Varying a nanobody against 6-phosphogluconolactonase

The target is 6-phosphogluconolactonase from Alphaproteobacteria.

Target sequence: MRCSPPTVTLGTAKRKKFKMNNIRVIKKDSRDALLTTLLADIMAGLSNAVATRDQASMLLSGGTSPGALYQMMAQQEFDWDKVWFGLSDERWVAPDHADSNEKLVHDTLLRQKAAAAHFIGLKSLEEDIVKGADLSNHALEDLPSPYDITLLGMGLDGHTASLFPDSPDTPAALAADALSLCHPIRRGAGETPRISMTRNALLNSGEIKLLIYGDEKWAVFEQARQQISNHQPVSHILNQTQTPVTLYWAP

Starting nanobody, numbered sequentially along the chain: QWQLVESGGGLVQAGGSLRLSCTASGFAVIPYAMGWYRQTAGNEREWVAFIEIRGKPIYADSVKGRFTISRDNAKNTVYLQMNSLKPEDTAVYYCATWQGIGGTGRTYEDYWGQGTPVTVSS

Backbone model:
Amino acid sequence: MRCSPPTVTLGTAKRKKFKMNNIRVIKKDSRDALLTTLLADIMAGLSNAVATRDQASMLLSGGTSPGALYQMMAQQEFDWDKVWFGLSDERWVAPDHADSNEKLVHDTLLRQKAAAAHFIGLKSLEEDIVKGADLSNHALEDLPSPYDITLLGMGLDGHTASLFPDSPDTPAALAADALSLCHPIRRGAGETPRISMTRNALLNSGEIKLLIYGDEKWAVFEQARQQISNHQPVSHILNQTQTPVTLYWAP
Amino acid sequence: QWQLVESGGGLVQAGGSLRLSCTASGFAVIPYAMGWYRQTAGNEREWVAFIEIRGKPIYADSVKGRFTISRDNAKNTVYLQMNSLKPEDTAVYYCATWQGIGGTGRTYEDYWGQGTPVTVSS
Repeated sequence: MRCSPPTVTLGTAKRKKFKMNNIRVIKKDSRDALLTTLLADIMAGLSNAVATRDQASMLLSGGTSPGALYQMMAQQEFDWDKVWFGLSDERWVAPDHADSNEKLVHDTLLRQKAAAAHFIGLKSLEEDIVKGADLSNHALEDLPSPYDITLLGMGLDGHTASLFPDSPDTPAALAADALSLCHPIRRGAGETPRISMTRNALLNSGEIKLLIYGDEKWAVFEQARQQISNHQPVSHILNQTQTPVTLYWAP
Repeated sequence: QWQLVESGGGLVQAGGSLRLSCTASGFAVIPYAMGWYRQTAGNEREWVAFIEIRGKPIYADSVKGRFTISRDNAKNTVYLQMNSLKPEDTAVYYCATWQGIGGTGRTYEDYWGQGTPVTVSS
């Protein structure tokens, strides 16, 4: 019926005058206190999704930081058969390989009370990652979207998921017109290929929770949230207004 | 322990049909993506067909229009109906699952069945 027009600052550099203030920051004195808070926030988000839509979905990150969180989640009483887990990224290795994020998730999260949850991984059985990613994109259609929660980490090079700045594949995965849910990320001779959810897939989330530790990663986060840059792929997640982002940080 | 068992292979004339079955046993396999691969001697396994949990099929170009994959989740069984068979379809056919199957105690061998041979004679 009526609209309230926004106040607009005029000028040739008007994009530079809008602040990106969708980032909430939660700091704790210890990693244990941080993970307790993050756990509570995750369980509340999953509970709201189940109450609203009778299902919930969440993208999980690999790496050393979230393993303890996953073990804590596995112990929670919850309607886990209503929860669908996927991955933000994966190493293109056999699912029982020590470097597999799928293996980490099954060894830590999909146990005990949470064993009933559904899981859609990114690694297909194809050796060739290009053919394999096609199968992975089709399998991801079974993962309910938008994802209620996406958990991300960040590297010192500003990568998130497996969107590495030194991969020639990363610009396609960051592109605003990318249609795929996941994309191969190849880094060069001798490096294990990765597969990553695309920028568009990651932003197709109700919220993003970014978990990082330490002063060095804090400094990278502060730099990356100043402007979008392909040299720091996480900046594409931090400098947008589509999806709320909460940073969880401890020393 | 979780296991995939194939059946239905055999010898058939070109232009004929076969129906393969793959039954999963062990524990509930509700969210798993399942499919078929095939392998000729001395070659890598090649993907044939894949079916999502909700029954959405996808096929390799070489079998589109001739093969149909389906699943019966109540029986934990996936089927491959192979029509208009050609000598080039001769292979050992493996049932496989590669989505939603990780877990404590699983090995890479748990992702594959033992194979069922199919021979298409000219």

All structures and binding effects here are computed predictions, untested by experiment.

The first candidate carries Q99->Y in the binder's CDR3, where glutamine rests against target G121 and hydrogen-bonds to its backbone. In the prediction, this substitution seems to hurt binding badly. No reliable bound structure emerges, perhaps because a rigid aromatic ring cannot fit so close to the target backbone. The starting design remains the current lead.

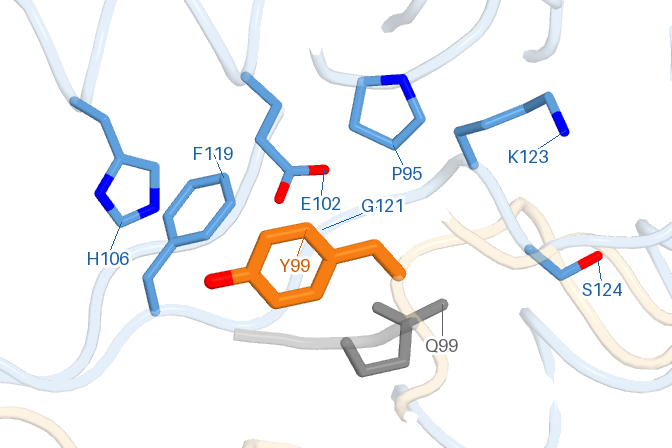
Q99->Y laid onto the earlier pose near target E102 and G121, with the old side chain gray, the new one orange and target residues blue. Here and below, any dashes link polar atoms that lie close in one sampled model; only those that persist from model to model count as bonds in the text.

Y108->R replaces a CDR3 tyrosine that lies against target A94, P95 and L125, while its backbone hydrogen-bonds to D96. Calculations indicate that this strongly disfavors complex formation, and it is dropped. The binder has no trustworthy placement. A flexible, charged side chain probably suits this nonpolar patch poorly.

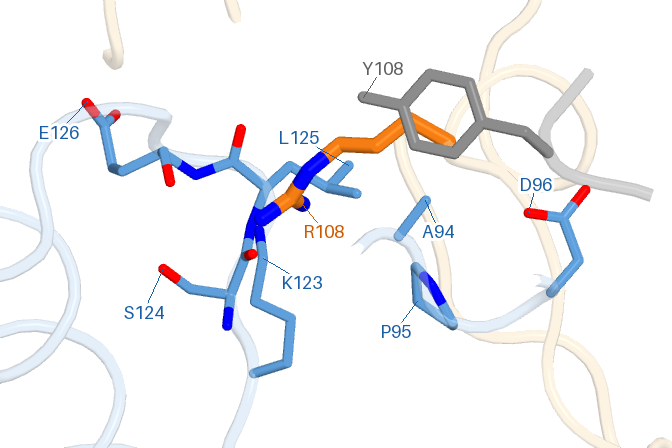
Y108->R laid onto the earlier pose near target A94, P95, D96 and L125.

W98->V shrinks a CDR3 tryptophan that covers target S124, L125 and L135. Once valine is introduced, the nanobody is predicted to be a much weaker binder, so tryptophan stays. The bound arrangement is uncertain, but valine is likely too short to span those leucines, even though it is hydrophobic.

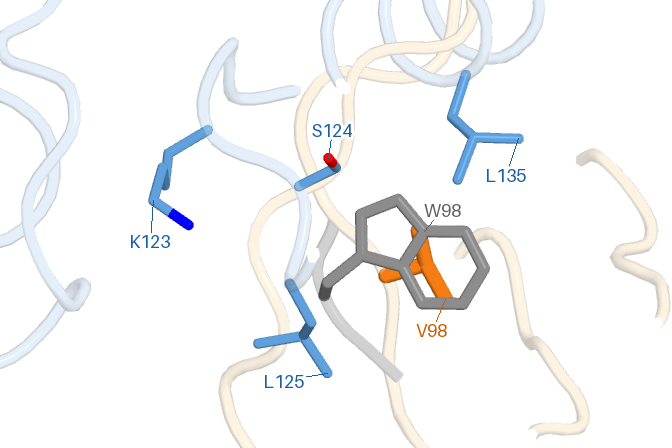
W98->V laid onto the earlier pose near target S124, L125 and L135.

R54->I changes a CDR2 arginine that only grazes target D142. Predicted affinity is severely compromised, and the candidate is set aside. No dependable complex is modeled, and so faint a contact hardly explains the loss. Isoleucine may be unwelcome beside an acidic surface.

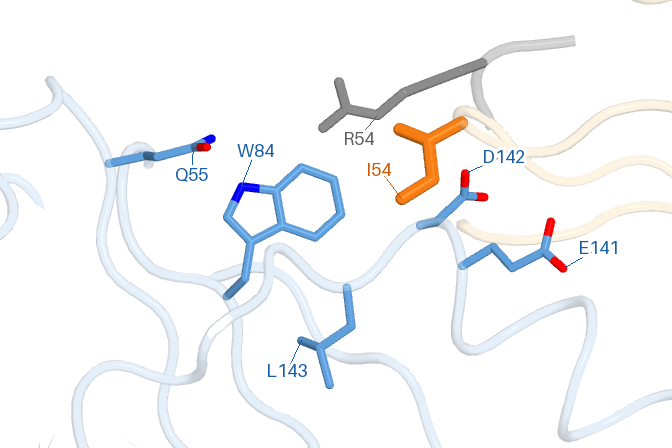
R54->I laid onto the earlier pose near target W84, E141 and D142.

P31->R alters a CDR1 proline that has no consistent contact with the target. This greatly strengthens the modeled interaction, and the candidate becomes the current lead. Arginine hydrogen-bonds to the backbone of target A116, plausibly giving CDR1 an anchor. Elsewhere, the backbone of binder R54 gains a hydrogen bond to target D142, while binder Y37 loses its bond to target E126.

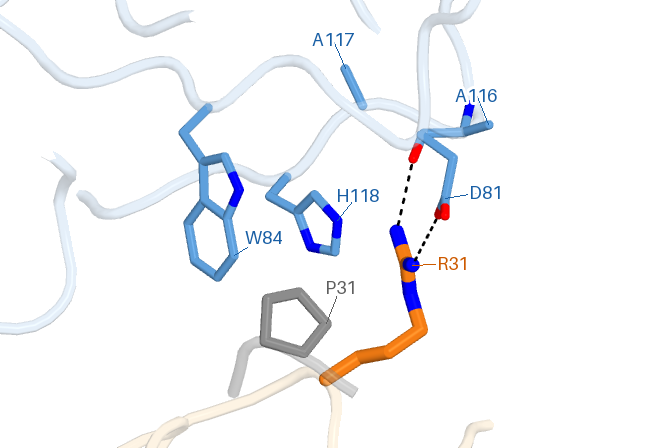
P31->R beside target A116, A117 and H118.

Q99->S shortens the CDR3 glutamine, which in the current lead only brushes target residues including E102, G121 and K123. It seems to help predicted binding and is carried forward. Serine hydrogen-bonds to target E102 and the K123 backbone, and binder W98 gains a bond to the backbone of target G121. Alongside the tyrosine result, this suggests a tight space where a small polar residue lets the loop settle.

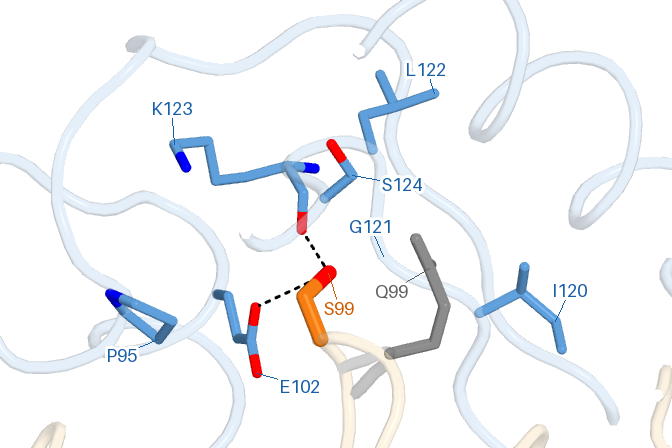
Q99->S among target E102, G121 and K123.

K56->R swaps a CDR2 lysine that forms a salt bridge with target E141. By calculation, complex formation is less favorable, so lysine stays. Arginine keeps the bridge, but packing against target D142 shifts from binder I53 to binder E52. The bulkier charged group may disturb its neighbors.

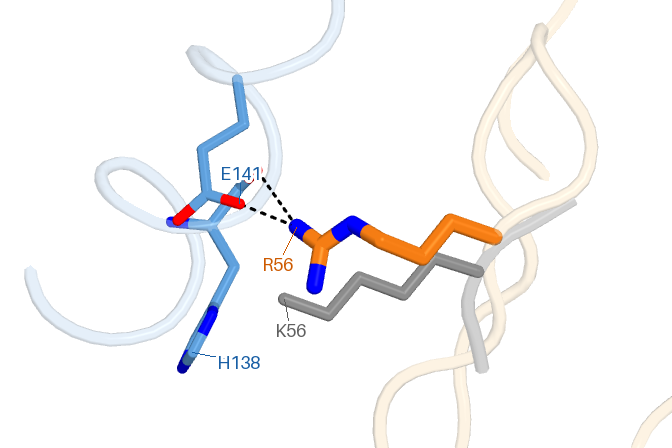
K56->R beside target H138 and E141.

E52->F replaces a CDR2 glutamate that touches target E141 and holds its negative charge near both that residue and D142. With phenylalanine in place, the nanobody is expected to bind more tightly, making it the current lead. The ring lies against target H138 and A139, likely trading repulsion for useful packing. Binder Y37, K56 and T104 gain hydrogen bonds to target E126, H138 and D107 respectively, although binder E44 and W47 lose contacts with target E127 and E126.

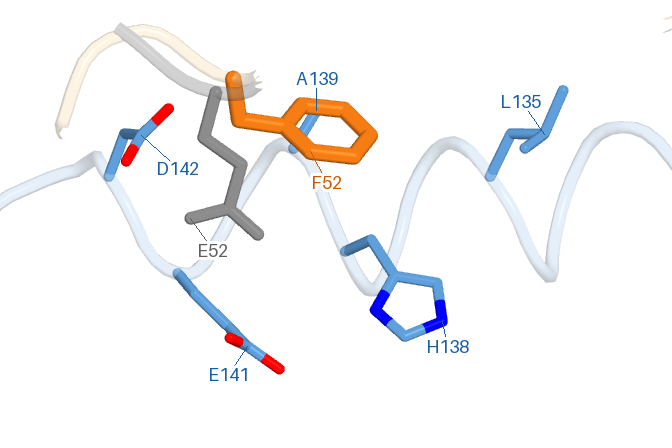
E52->F near target H138, A139, E141 and D142.

F52->K puts a positive charge where that ring meets target H138 and A139. Computed affinity is roughly conserved, and the current lead keeps phenylalanine. Lysine hydrogen-bonds to the backbone of target H138 and forms a salt bridge with E141, but binder K56 loses its bonds to both. The new lysine appears to take over its neighbor's job for little net gain.

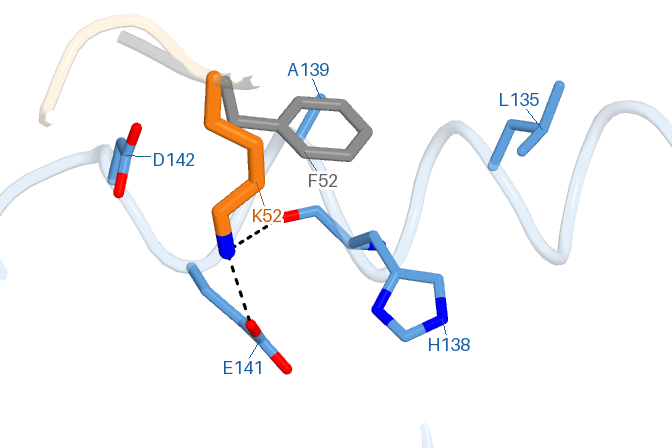
F52->K near target H138, E141 and D142.

R54->S trims the CDR2 arginine, which now leans on target W84 and D142 and hydrogen-bonds with the latter. The substitution looks binding-neutral in the model and is not adopted. Serine keeps the bond from its own backbone to target D142 and also bonds to it through its hydroxyl, while some hydrogen bonds elsewhere shift or disappear. Polarity may matter more than charge here, though isoleucine was tried in a different background.

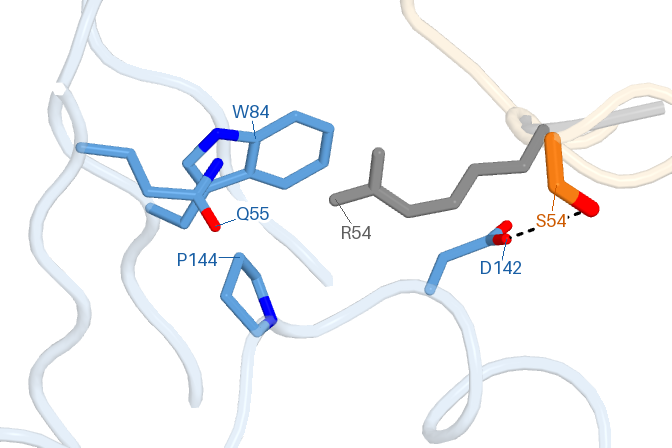
R54->S near target W84, D142 and P144.

I101->P changes a CDR3 isoleucine in only glancing contact with target E102 and H106. Calculations indicate that it favors complex formation, and this candidate becomes the current lead. Proline itself merely skims target H106, but binder R106 now packs against and hydrogen-bonds to that histidine, and binder R31 settles against target H118. Binder K56, S99 and G100 give up hydrogen bonds. Proline restricts the backbone, so the benefit may come from holding the loop in a useful shape.

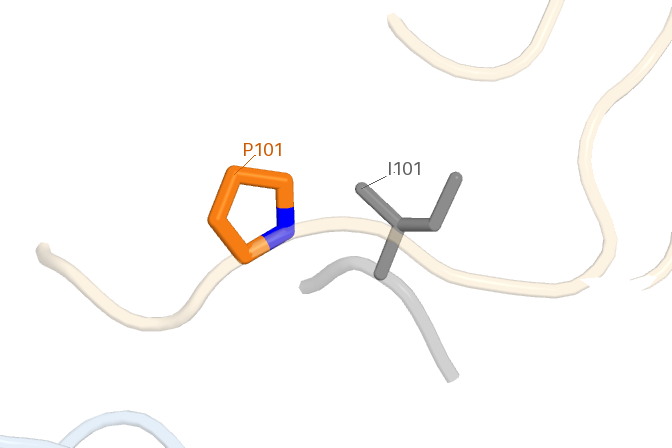
I101->P with the old binder laid onto the new pose and no target residue close enough to draw.

F52->Y adds a hydroxyl to the CDR2 ring resting on target H138 and A139. The nanobody becomes a weaker binder in the prediction, so phenylalanine stays. Tyrosine preserves the packing and hydrogen-bonds to the backbone of target L135, yet binder W98 loses its bond to target G121. Despite contacts gained elsewhere, accommodating the hydroxyl may cost more than it returns.

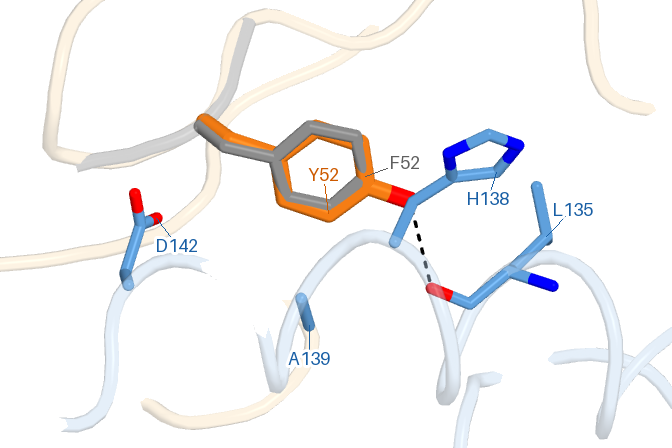
F52->Y near target L135, H138 and A139.

K56->H replaces the CDR2 lysine paired with target E141. Modeled affinity is compromised, and the substitution is discarded. Histidine scarcely reaches target H138 and E141, and the salt bridge is gone. It is shorter than lysine and mostly uncharged, so together with the arginine result this suggests that both charge and shape matter.

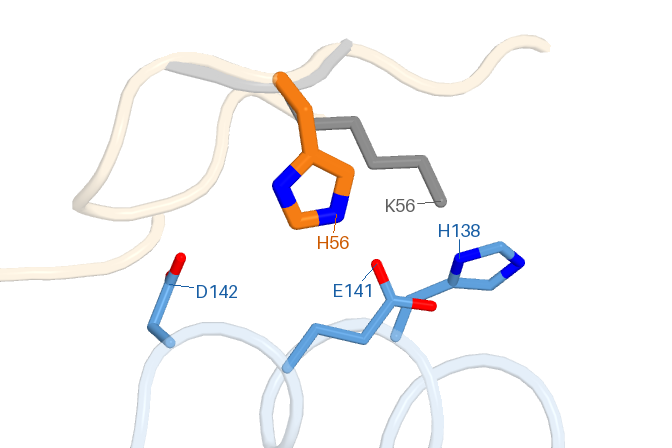
K56->H near target H138, E141 and D142.

R31->F exchanges the CDR1 arginine that hydrogen-bonds to the backbone of target A116 and A117 and lies against H118. It weakens the predicted interaction, so arginine is retained. Phenylalanine still meets target H118, but its side chain cannot donate hydrogen bonds, which probably accounts for the loss.

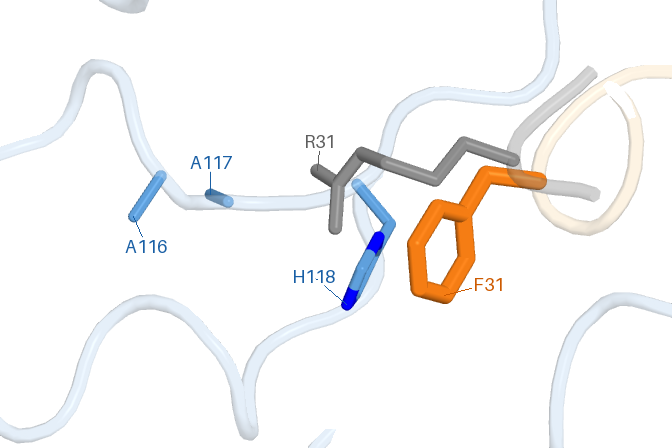
R31->F beside target A116, A117 and H118.

R106->I replaces a CDR3 arginine that forms a salt bridge with target E102 and both packs against and hydrogen-bonds to target H106. Predicted binding seems about the same, and the current lead is unchanged. Isoleucine loses those contacts and only grazes target D96. A new hydrogen bond from the backbone of binder G100 to target H106 may compensate, or the arginine's contacts may simply be worth little.

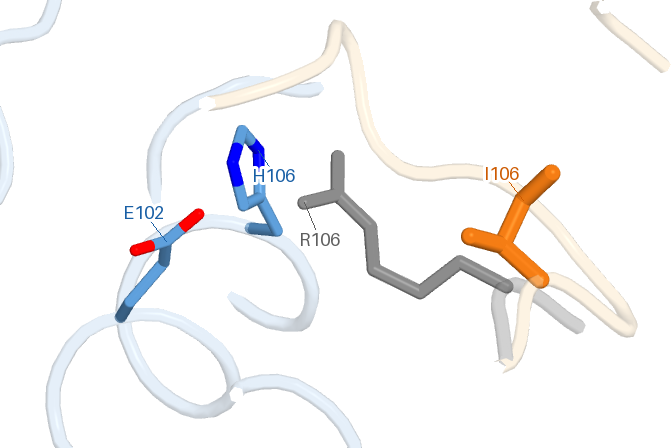
R106->I near target E102 and H106.

The best design overall carries P31->R + E52->F + Q99->S + I101->P and is predicted to bind far better than the start, with a confidently modeled interface.

Final sequence: QWQLVESGGGLVQAGGSLRLSCTASGFAVIRYAMGWYRQTAGNEREWVAFIFIRGKPIYADSVKGRFTISRDNAKNTVYLQMNSLKPEDTAVYYCATWSGPGGTGRTYEDYWGQGTPVTVSS

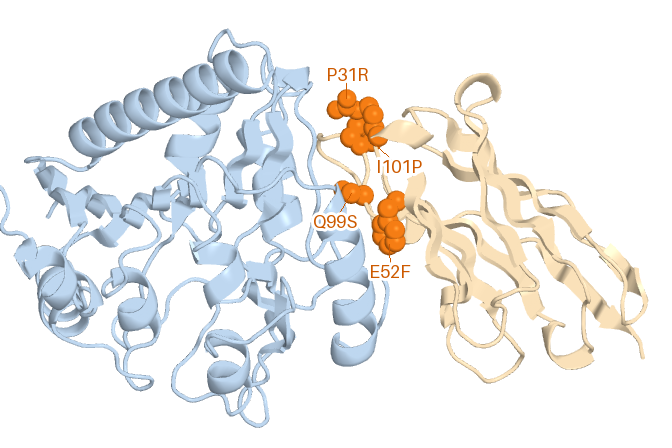
The final complex, with the target pale blue, the binder pale orange and the side chains that differ from the start as orange spheres.

Against this target, the predictions favor large aromatics at binder positions 98 and 108, facing the nonpolar surface around target L125 and L135. Between them, CDR3 does best with a small polar serine at 99 and proline at 101. In CDR1, position 31 favors arginine, a long hydrogen-bond donor that reaches the target backbone at A116 and A117.

Near the acidic target pair E141 and D142, the predictions favor lysine at binder position 56, phenylalanine or lysine at 52, and a polar residue such as arginine or serine at 54. Binder position 106 is forgiving enough to accept isoleucine. The models argue against a negative charge or tyrosine at 52, isoleucine at 54, a bulky ring at 99, and giving up the aromatics at 98 and 108. Even a conservative swap that keeps its contacts, such as arginine at 56, can lower predicted affinity.